Designing a minibinder against a Tetragenococcus muriaticus DNA ligase

The target is a DNA ligase from Tetragenococcus muriaticus, possibly a single domain of it.

Target sequence: MAEVDSVFKDQTVVLTGKLNHYTRADAKNRIENLGGKVTESVSQSTDIVVAGEDAGSKLTKAQDLNITVWNEDQMVEAFEDSST

Starting binder sequence: SSPVIDALRQSVNEYAEEVKKPLDTVEDYEALFKRISSLYSQIRDELKKEKLSPEARAELKELQQQALDLKRQALKNKKEFKKRLEAEEKAQQQ

A model of the two together, with the target as the first chain:
């Protein structure tokens, strides 16, 4: 199996809030296909929190733990950077 | 301050300059991407240590965010270089 050059490889990602371009299931599938891991809870092991609209306590916890926070557009750009 | 954190900061700064420079081959871009990916992993490993001051943790988190941005930029640079190389090869065939 060829190695995938991906921003998401070996990254733990949490999705929160409402996404406009992806369903959360589709976003999860794309991240996992790129070598990432999607979890439901924010922890110190979380690498990226993708915050959509009306993100709640998960966004606050990410900020408290100083975890990288992306909006949906940044996630989509990372998908495009990794797909070729 | 910790010599490890100082070395990581220096590496982030050096790679921030390196991603701005054109490289000669696809393999050169791949190597840079992999070195930045390794840097990200090293910073993550330092963040797992139990005896970090609040100041050291904050700096490591900032370095980690910068390394992630550089990792994305390096991958984008490789993709753009491959596209340019492919276009140049097609133009030479005409």
């Amino acid at each position: 199996m060829a190695e995938v050059d991906s921003v998401f490889k070996d990254q733990t990602v949490v999705l929160t809030g409402k996404l406009n371009h992806y369903t959360r299931a589709d976003a999860k599938n794309r991240i996992e296909n790129l070598g990432g891991k999607v979890t439901e809870s924010v922890s110190q092991s979380t690498d990226i929190v993708v915050a959509g609209e009306d993100a709640g306590s998960k966004l606050t916890k990410a900020q408290d733990l100083n975890i990288t926070v992306w909006n949906e557009d940044q996630m989509v750009e990372a998908f495009e950077d990794s797909s070729t | 301050s910790s010599p490890v954190i100082d070395a990581l900061r220096q590496s982030v700064n050096e790679y921030a300059e390196e991603v701005k420079k054109p490289l000669d081959t696809v393999e050169d871009y791949e190597a840079l991407f992999k070195r930045i990916s390794s840097l990200y992993s090293q910073i993550r490993d330092e963040l797992k240590k139990e005896k970090l001051s609040p100041e050291a943790r904050a700096e490591l988190k900032e370095l980690q965010q910068q390394a992630l941005d550089l990792k994305r930029q390096a991958l984008k640079n490789k993709k753009e270089f491959k596209k340019r190389l492919e276009a140049e090869e097609k133009a030479q065939q005409q």

The structures and binding effects described here all come from prediction, and none has been measured.

We begin by mutating the binder from F to Y at position 33 and K to Q at position 79. F33, in helix 2, rests on the target's D5, while K79, in helix 3, hydrogen-bonds to the target's E80 backbone. Computed binding drops sharply against the template, our best design so far. No reliable pose emerges, so we cannot tell whether the added hydroxyl or the lost charge matters more.

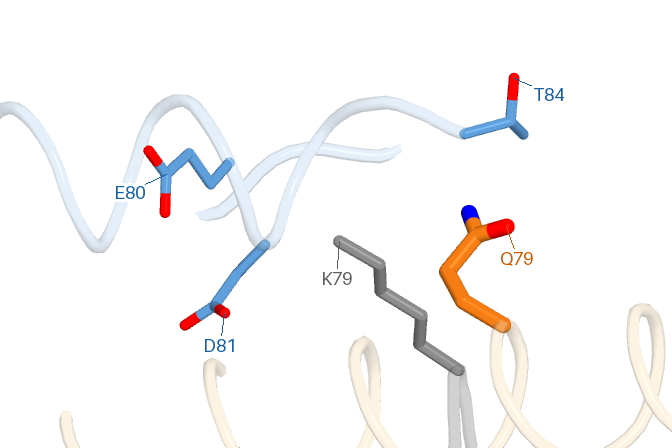
K to Q at position 79 near target E80, D81 and T84, with the old side chain gray, the new one orange and target residues blue. Here and below, any dashes link polar atoms that lie close in one sampled model; the text counts only contacts that most of the models share.

Now take Q to F at position 65 and K to L at position 71, where helix 3 lies against the target's T68 and V7, respectively. This variant underperforms in silico. Both sites become hydrophobic, but without a trustworthy pose the reason stays open.

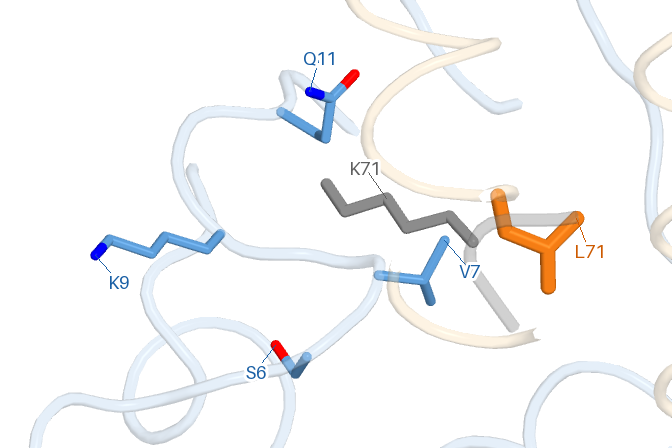
K to L at position 71, with target S6, V7, K9 and Q11.

We try A to Q at position 58, which grazes the target's N66, and K to H at position 79, the partner of the target's E80 backbone. Computed binding is about unchanged. Q58 still only skims N66, and H79 merely brushes the target's E80, D81 and S83, suggesting that the backbone hydrogen bond is dispensable here.

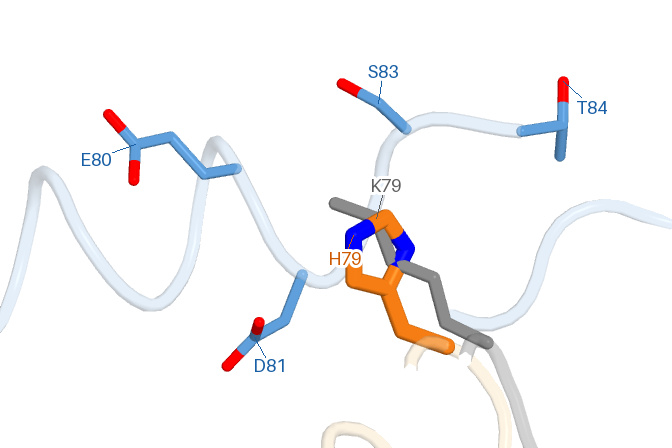
K to H at position 79, with target E80, D81, S83 and T84.

Next come R to K at position 44 and K to R at position 61. R44 bonds to the target's D10 backbone and forms a salt bridge with its D47; K61 leans on the target's N66. The pair is expected to enhance affinity and becomes the template. K44 preserves the arginine's interactions and packs against D47. R61 adds hydrogen bonds to the target's Q44 side chain and its Q44 and L65 backbone. Arginine's broad, donor-rich tip plausibly helps, though the mutations are not tested separately.

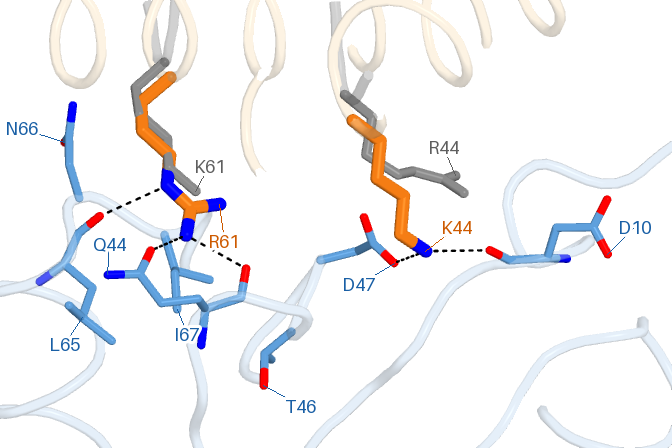
K to R at position 61 and R to K at position 44, with target D10, Q44, D47, L65 and N66.

Consider Y to H at position 40 and L to F at position 68. Y40 hydrogen-bonds to the target's Q11 and D47, and L68 sits on its hydrophobic V7, I48 and W70. The variant badly underperforms in silico and cannot be placed with confidence. A rigid phenyl ring may fit that patch poorly, but the histidine could also contribute.

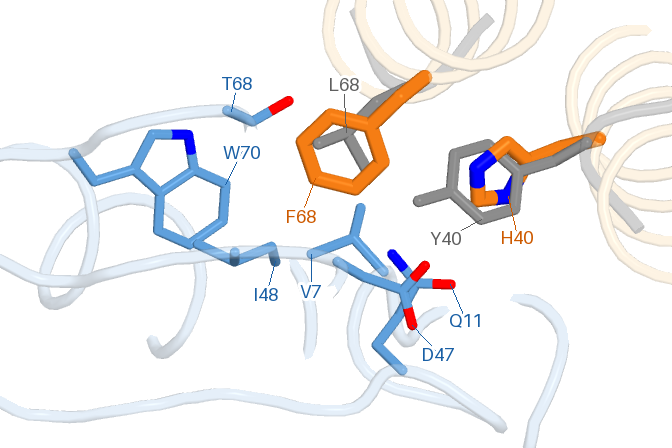
L to F at position 68 and Y to H at position 40, with target V7, Q11, D47, I48 and W70.

We pair Q to R at position 65, lightly touching the target's T68, with L to M at position 68, on the same hydrophobic patch. Computed binding goes down. The binder docks differently, with R65 lacking a stable partner and M68 lying against the target's D81. Perhaps leucine's branched shape helps hold the original arrangement.

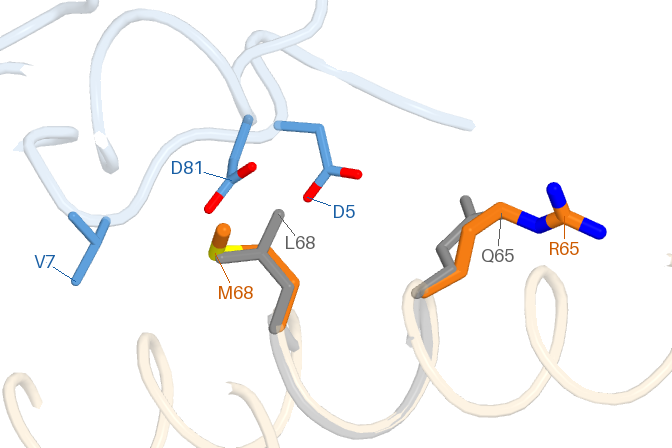
L to M at position 68 and Q to R at position 65, template superimposed on variant, with target D5, V7 and D81.

Here we make E to A at position 30 and Q to K at position 64. E30 sits near a like charge, the target's D5, and Q64 just reaches the target's D47. In silico, the variant performs about as well as the template, which we keep. The repulsion disappears and K64 forms a salt bridge with D47, but the binder's Y40 loses its bond to that aspartate, possibly offsetting the gains.

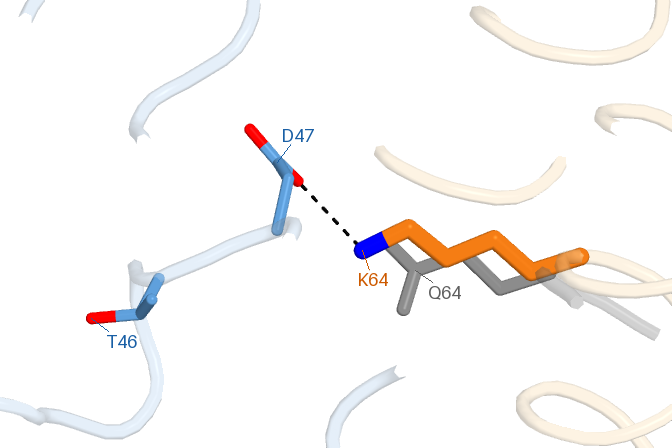
Q to K at position 64, with target T46 and D47.

Now we introduce Y to I at position 40, which bonds to the target's Q11 and D47, and A to K at position 58, at the fringe of its N66. Computed binding rises sharply, and this becomes the template. Yet I40 only grazes Q11, and K58 only grazes N66. The new hydrogen bonds lie elsewhere: binder R61 to the target's T46 backbone, binder Q64 to its D47, and binder K71 to its S6 backbone. A smaller residue at position 40 may let the helices settle better, and the added positive charge may suit this acidic target.

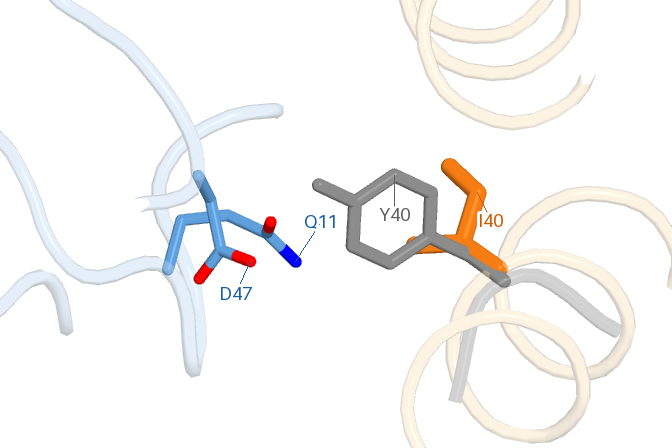
Y to I at position 40, with target Q11 and D47.

We turn to R to E at position 61 and K to H at position 79. R61 bonds to the target's Q44 and T46 backbone, and K79 to its E80 backbone. These mutations are expected to reduce affinity greatly, and no credible pose is found. Since H79 was tolerated on an earlier template, suspicion falls on glutamate, which cannot donate hydrogen bonds to backbone carbonyls.

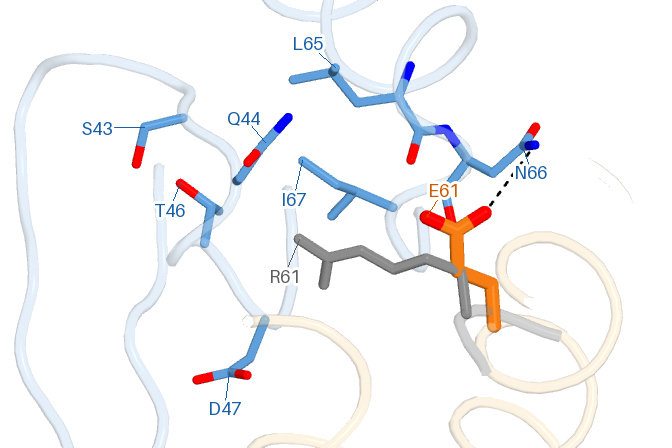
R to E at position 61, with target Q44, T46, D47 and N66.

Take I to F at position 40, just touching the target's Q11, and L to I at position 68, packed against its I48 and T68. The result underperforms in silico. F40 makes fuller contact with Q11, and I68 exchanges the target's T68 for W70. However, binder K76 loses its salt bridge to target E77, and other helix 3 contacts shift. The altered shapes may nudge the binder into a poorer fit.

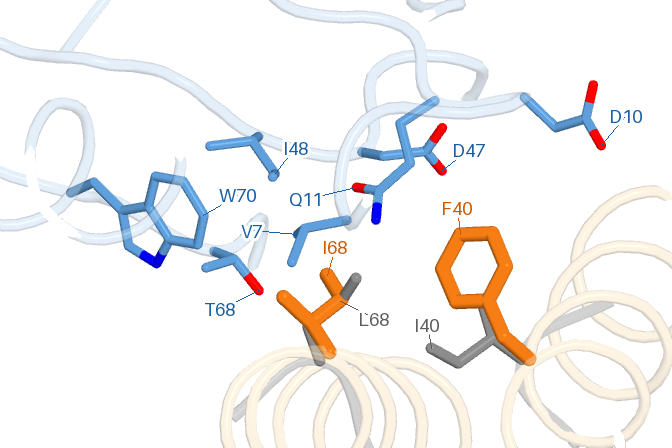
L to I at position 68 and I to F at position 40, with target Q11, I48, T68 and W70.

The next mutations are R to V at position 61 and K to T at position 71. R61 bonds to the target's Q44 and T46 backbone; K71 bonds to its S6 backbone and packs on its V7. Computed binding falls steeply. V61 retains only packing against the target's N66, and T71 hardly reaches V7. Both side chains seem too short, and their beta-branching is also unfavorable in helices.

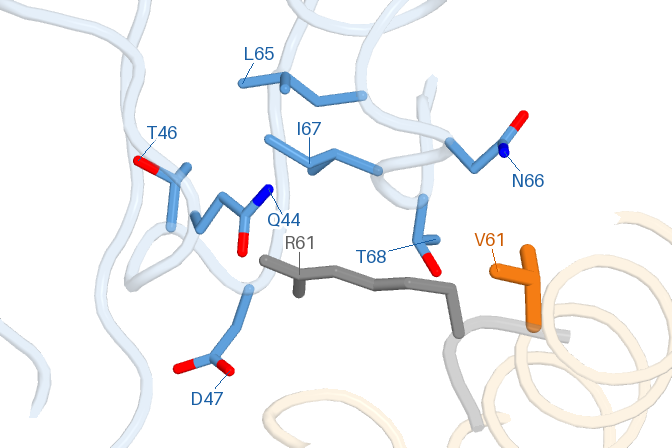
R to V at position 61, with target Q44, T46, N66 and I67.

We then try Y to L at position 15, a helix 1 site with no lasting target contact, and K to Q at position 71, beside the target's S6 and V7. This variant outperforms the template in silico and replaces it. L15 stays off the interface, and Q71 keeps the V7 packing without the S6 bond. Meanwhile, binder K44 gains a hydrogen bond to target Q11, and binder K79 a salt bridge to target D81. The benefit may therefore be indirect, and could come from either mutation.

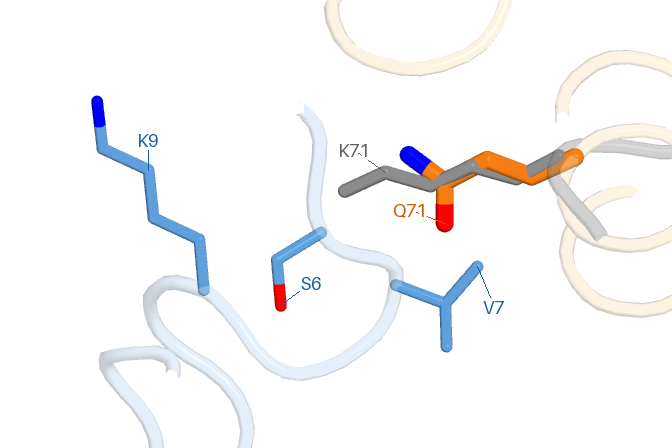
K to Q at position 71, with target S6, V7 and K9.

Consider Q to S at position 65, against the target's T68, and K to R at position 79, which engages its E80 and D81. Computed binding holds roughly steady, so the template stays. S65 still meets T68, and R79 forms salt bridges with E80 and D81. Apparently each replacement does much the same job as the original.

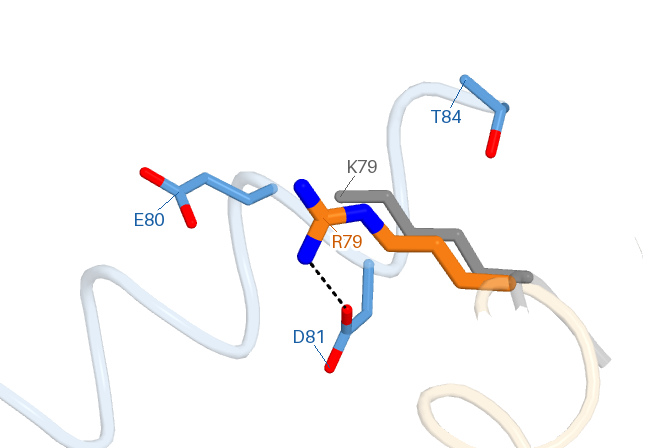
K to R at position 79, with target E80, D81 and T84.

Now come F to Y at position 33, resting on the target's D5 and S6, and R to K at position 61, which bonds to its Q44 and T46 backbone and packs on its N66 and I67. The combination is expected to reduce affinity. Y33 hydrogen-bonds to the S6 backbone, and K61 keeps the backbone bonds but loses I67. Binder L75 also slips off the target's D81 and S82, so poorer packing may be the cost.

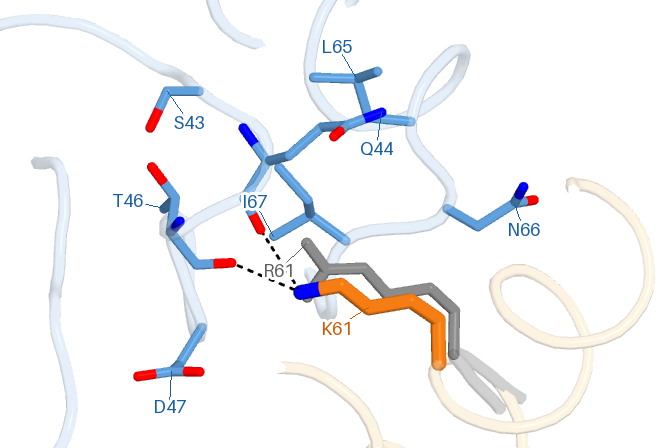
R to K at position 61, with target Q44, T46, N66 and I67.

We make K to L at position 44 and K to P at position 79. K44 engages the target's D10, Q11 and D47, and K79 its E80 and D81. Computed binding goes down a long way, leaving no dependable pose. Neither replacement can form a salt bridge, and proline may also distort helix 3.

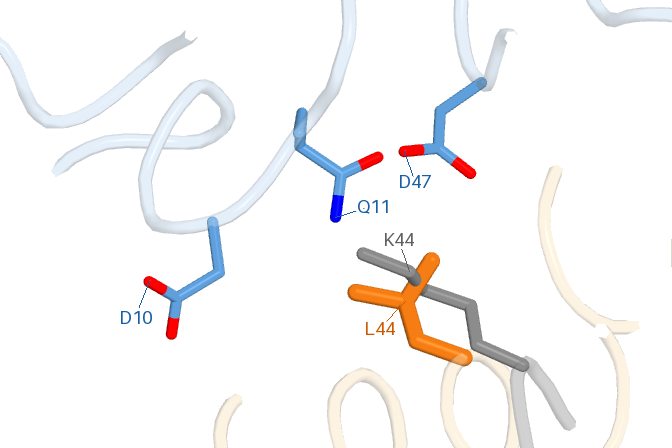
K to L at position 44, with target D10, Q11 and D47.

Next are K to H at position 58, at the edge of the target's N66, and Q to V at position 71, against its V7. This variant underperforms by a wide margin in silico. The binder shifts, leaving H58 without a steady contact and V71 on the target's W70. A hydrophobic residue at position 71 may encourage a competing arrangement.

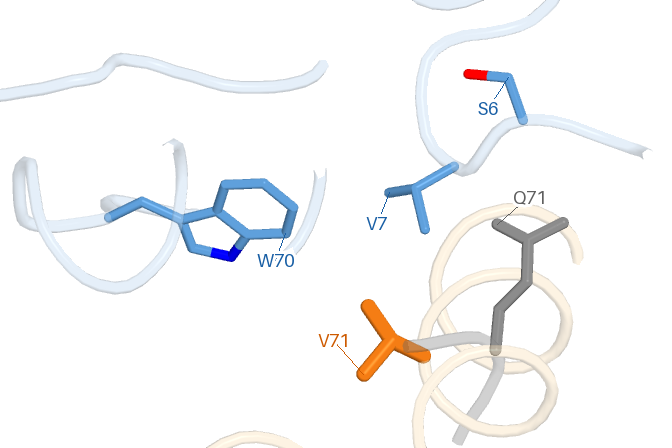
Q to V at position 71, with target S6, V7 and W70.

We try F to L at position 33, over the target's D5 and S6, with Q to M at position 71, on its V7. A large reduction in affinity is expected. In the altered pose, L33 skims the target's T68, while M71 packs against its V7 and W70. Again a nonpolar residue at position 71 accompanies a move toward W70, although losing the phenyl ring may matter too.

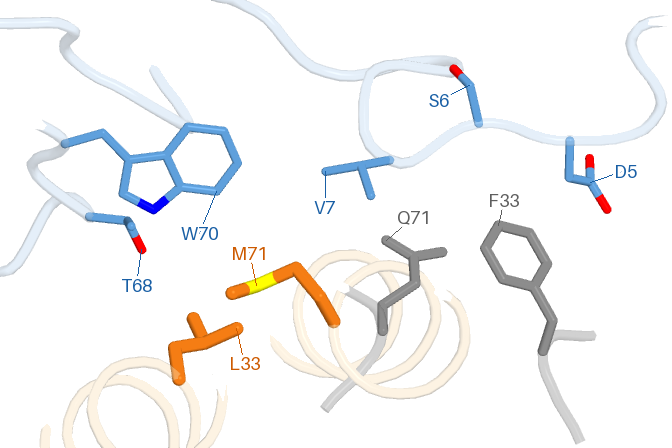
Q to M at position 71 and F to L at position 33, with target D5, S6, V7, T68 and W70.

Take Q to R at position 64, which hydrogen-bonds to the target's D47, and L to R at position 68, on its I48 and T68. Computed binding plunges. The binder sits differently, with R64 unengaged and R68 in a salt bridge with the target's D81. Putting a charge on the hydrophobic patch probably disfavors the original pose.

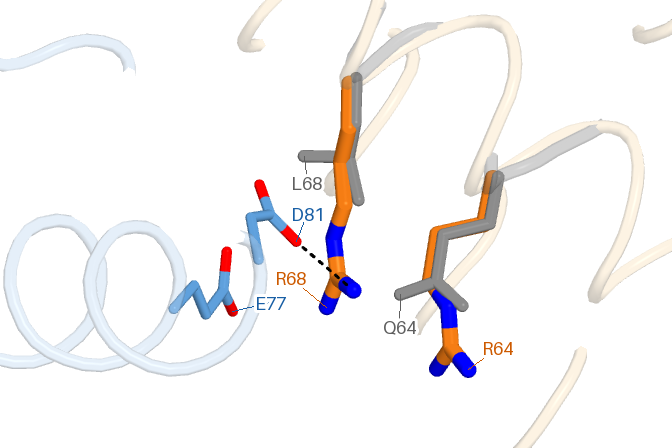
L to R at position 68 and Q to R at position 64, template superimposed on variant, with target E77 and D81.

We combine F to H at position 33, against the target's D5 and S6, with R to T at position 61, which spans its Q44, T46, N66 and I67. The variant underperforms severely in silico. H33 only brushes the target's V4, D5 and S6. T61 bonds to the N66 backbone and still packs on N66 and I67, but loses Q44 and T46. Reduced reach at both sites is a plausible explanation.

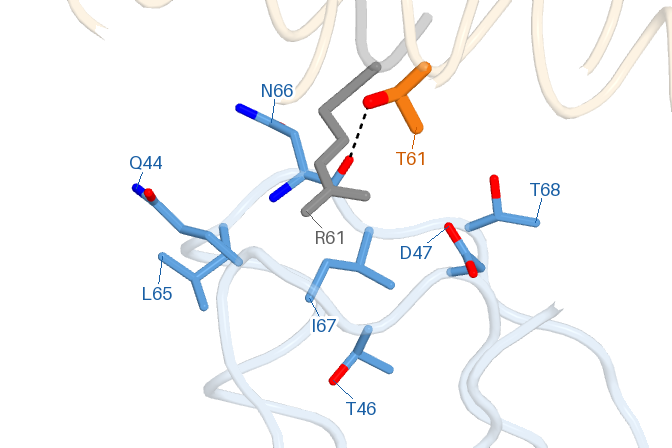
R to T at position 61, with target Q44, T46, N66 and I67.

The best design overall carries Y to L at position 15, Y to I at position 40, R to K at position 44, A to K at position 58, K to R at position 61 and K to Q at position 71. It far outperforms the starting binder in silico, with a confidently predicted interface.

Final binder sequence: SSPVIDALRQSVNELAEEVKKPLDTVEDYEALFKRISSLISQIKDELKKEKLSPEARKELRELQQQALDLQRQALKNKKEFKKRLEAEEKAQQQ

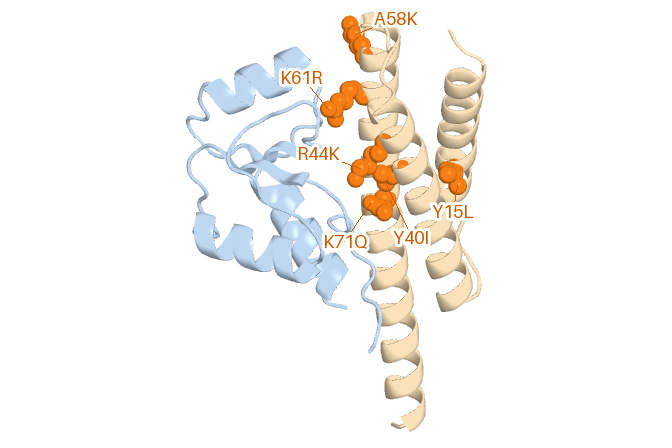
The final complex, with the target pale blue, the binder pale orange and side chains that differ from the start as orange spheres.

So what does this target want? Because mutations come in pairs, individual preferences remain inferences. The predictions favor a hydrophobic core of contacts ringed by positive charges and hydrogen-bond donors. In the binder, that means leucine at position 68 on the target's I48 and T68, phenylalanine at position 33 over its D5 and S6, arginine at position 61 reaching its Q44 and T46 backbone, and lysine at position 44 facing its D47. They also favor isoleucine over aromatics at position 40, alongside lysine at position 58, and glutamine at position 71 against the target's V7. Lysine and arginine both serve at position 79, near the target's E80 and D81. Binder R72, L75, K76 and K78 contribute contacts but are never varied.

The predictions argue against short or acidic residues at position 61, hydrophobic ones at position 71, replacing F33 or L68, and pairing an uncharged position 44 with proline in helix 3. An extra salt bridge or hydrogen bond is not enough by itself: the favored variants keep the binder's pose while improving its overall fit.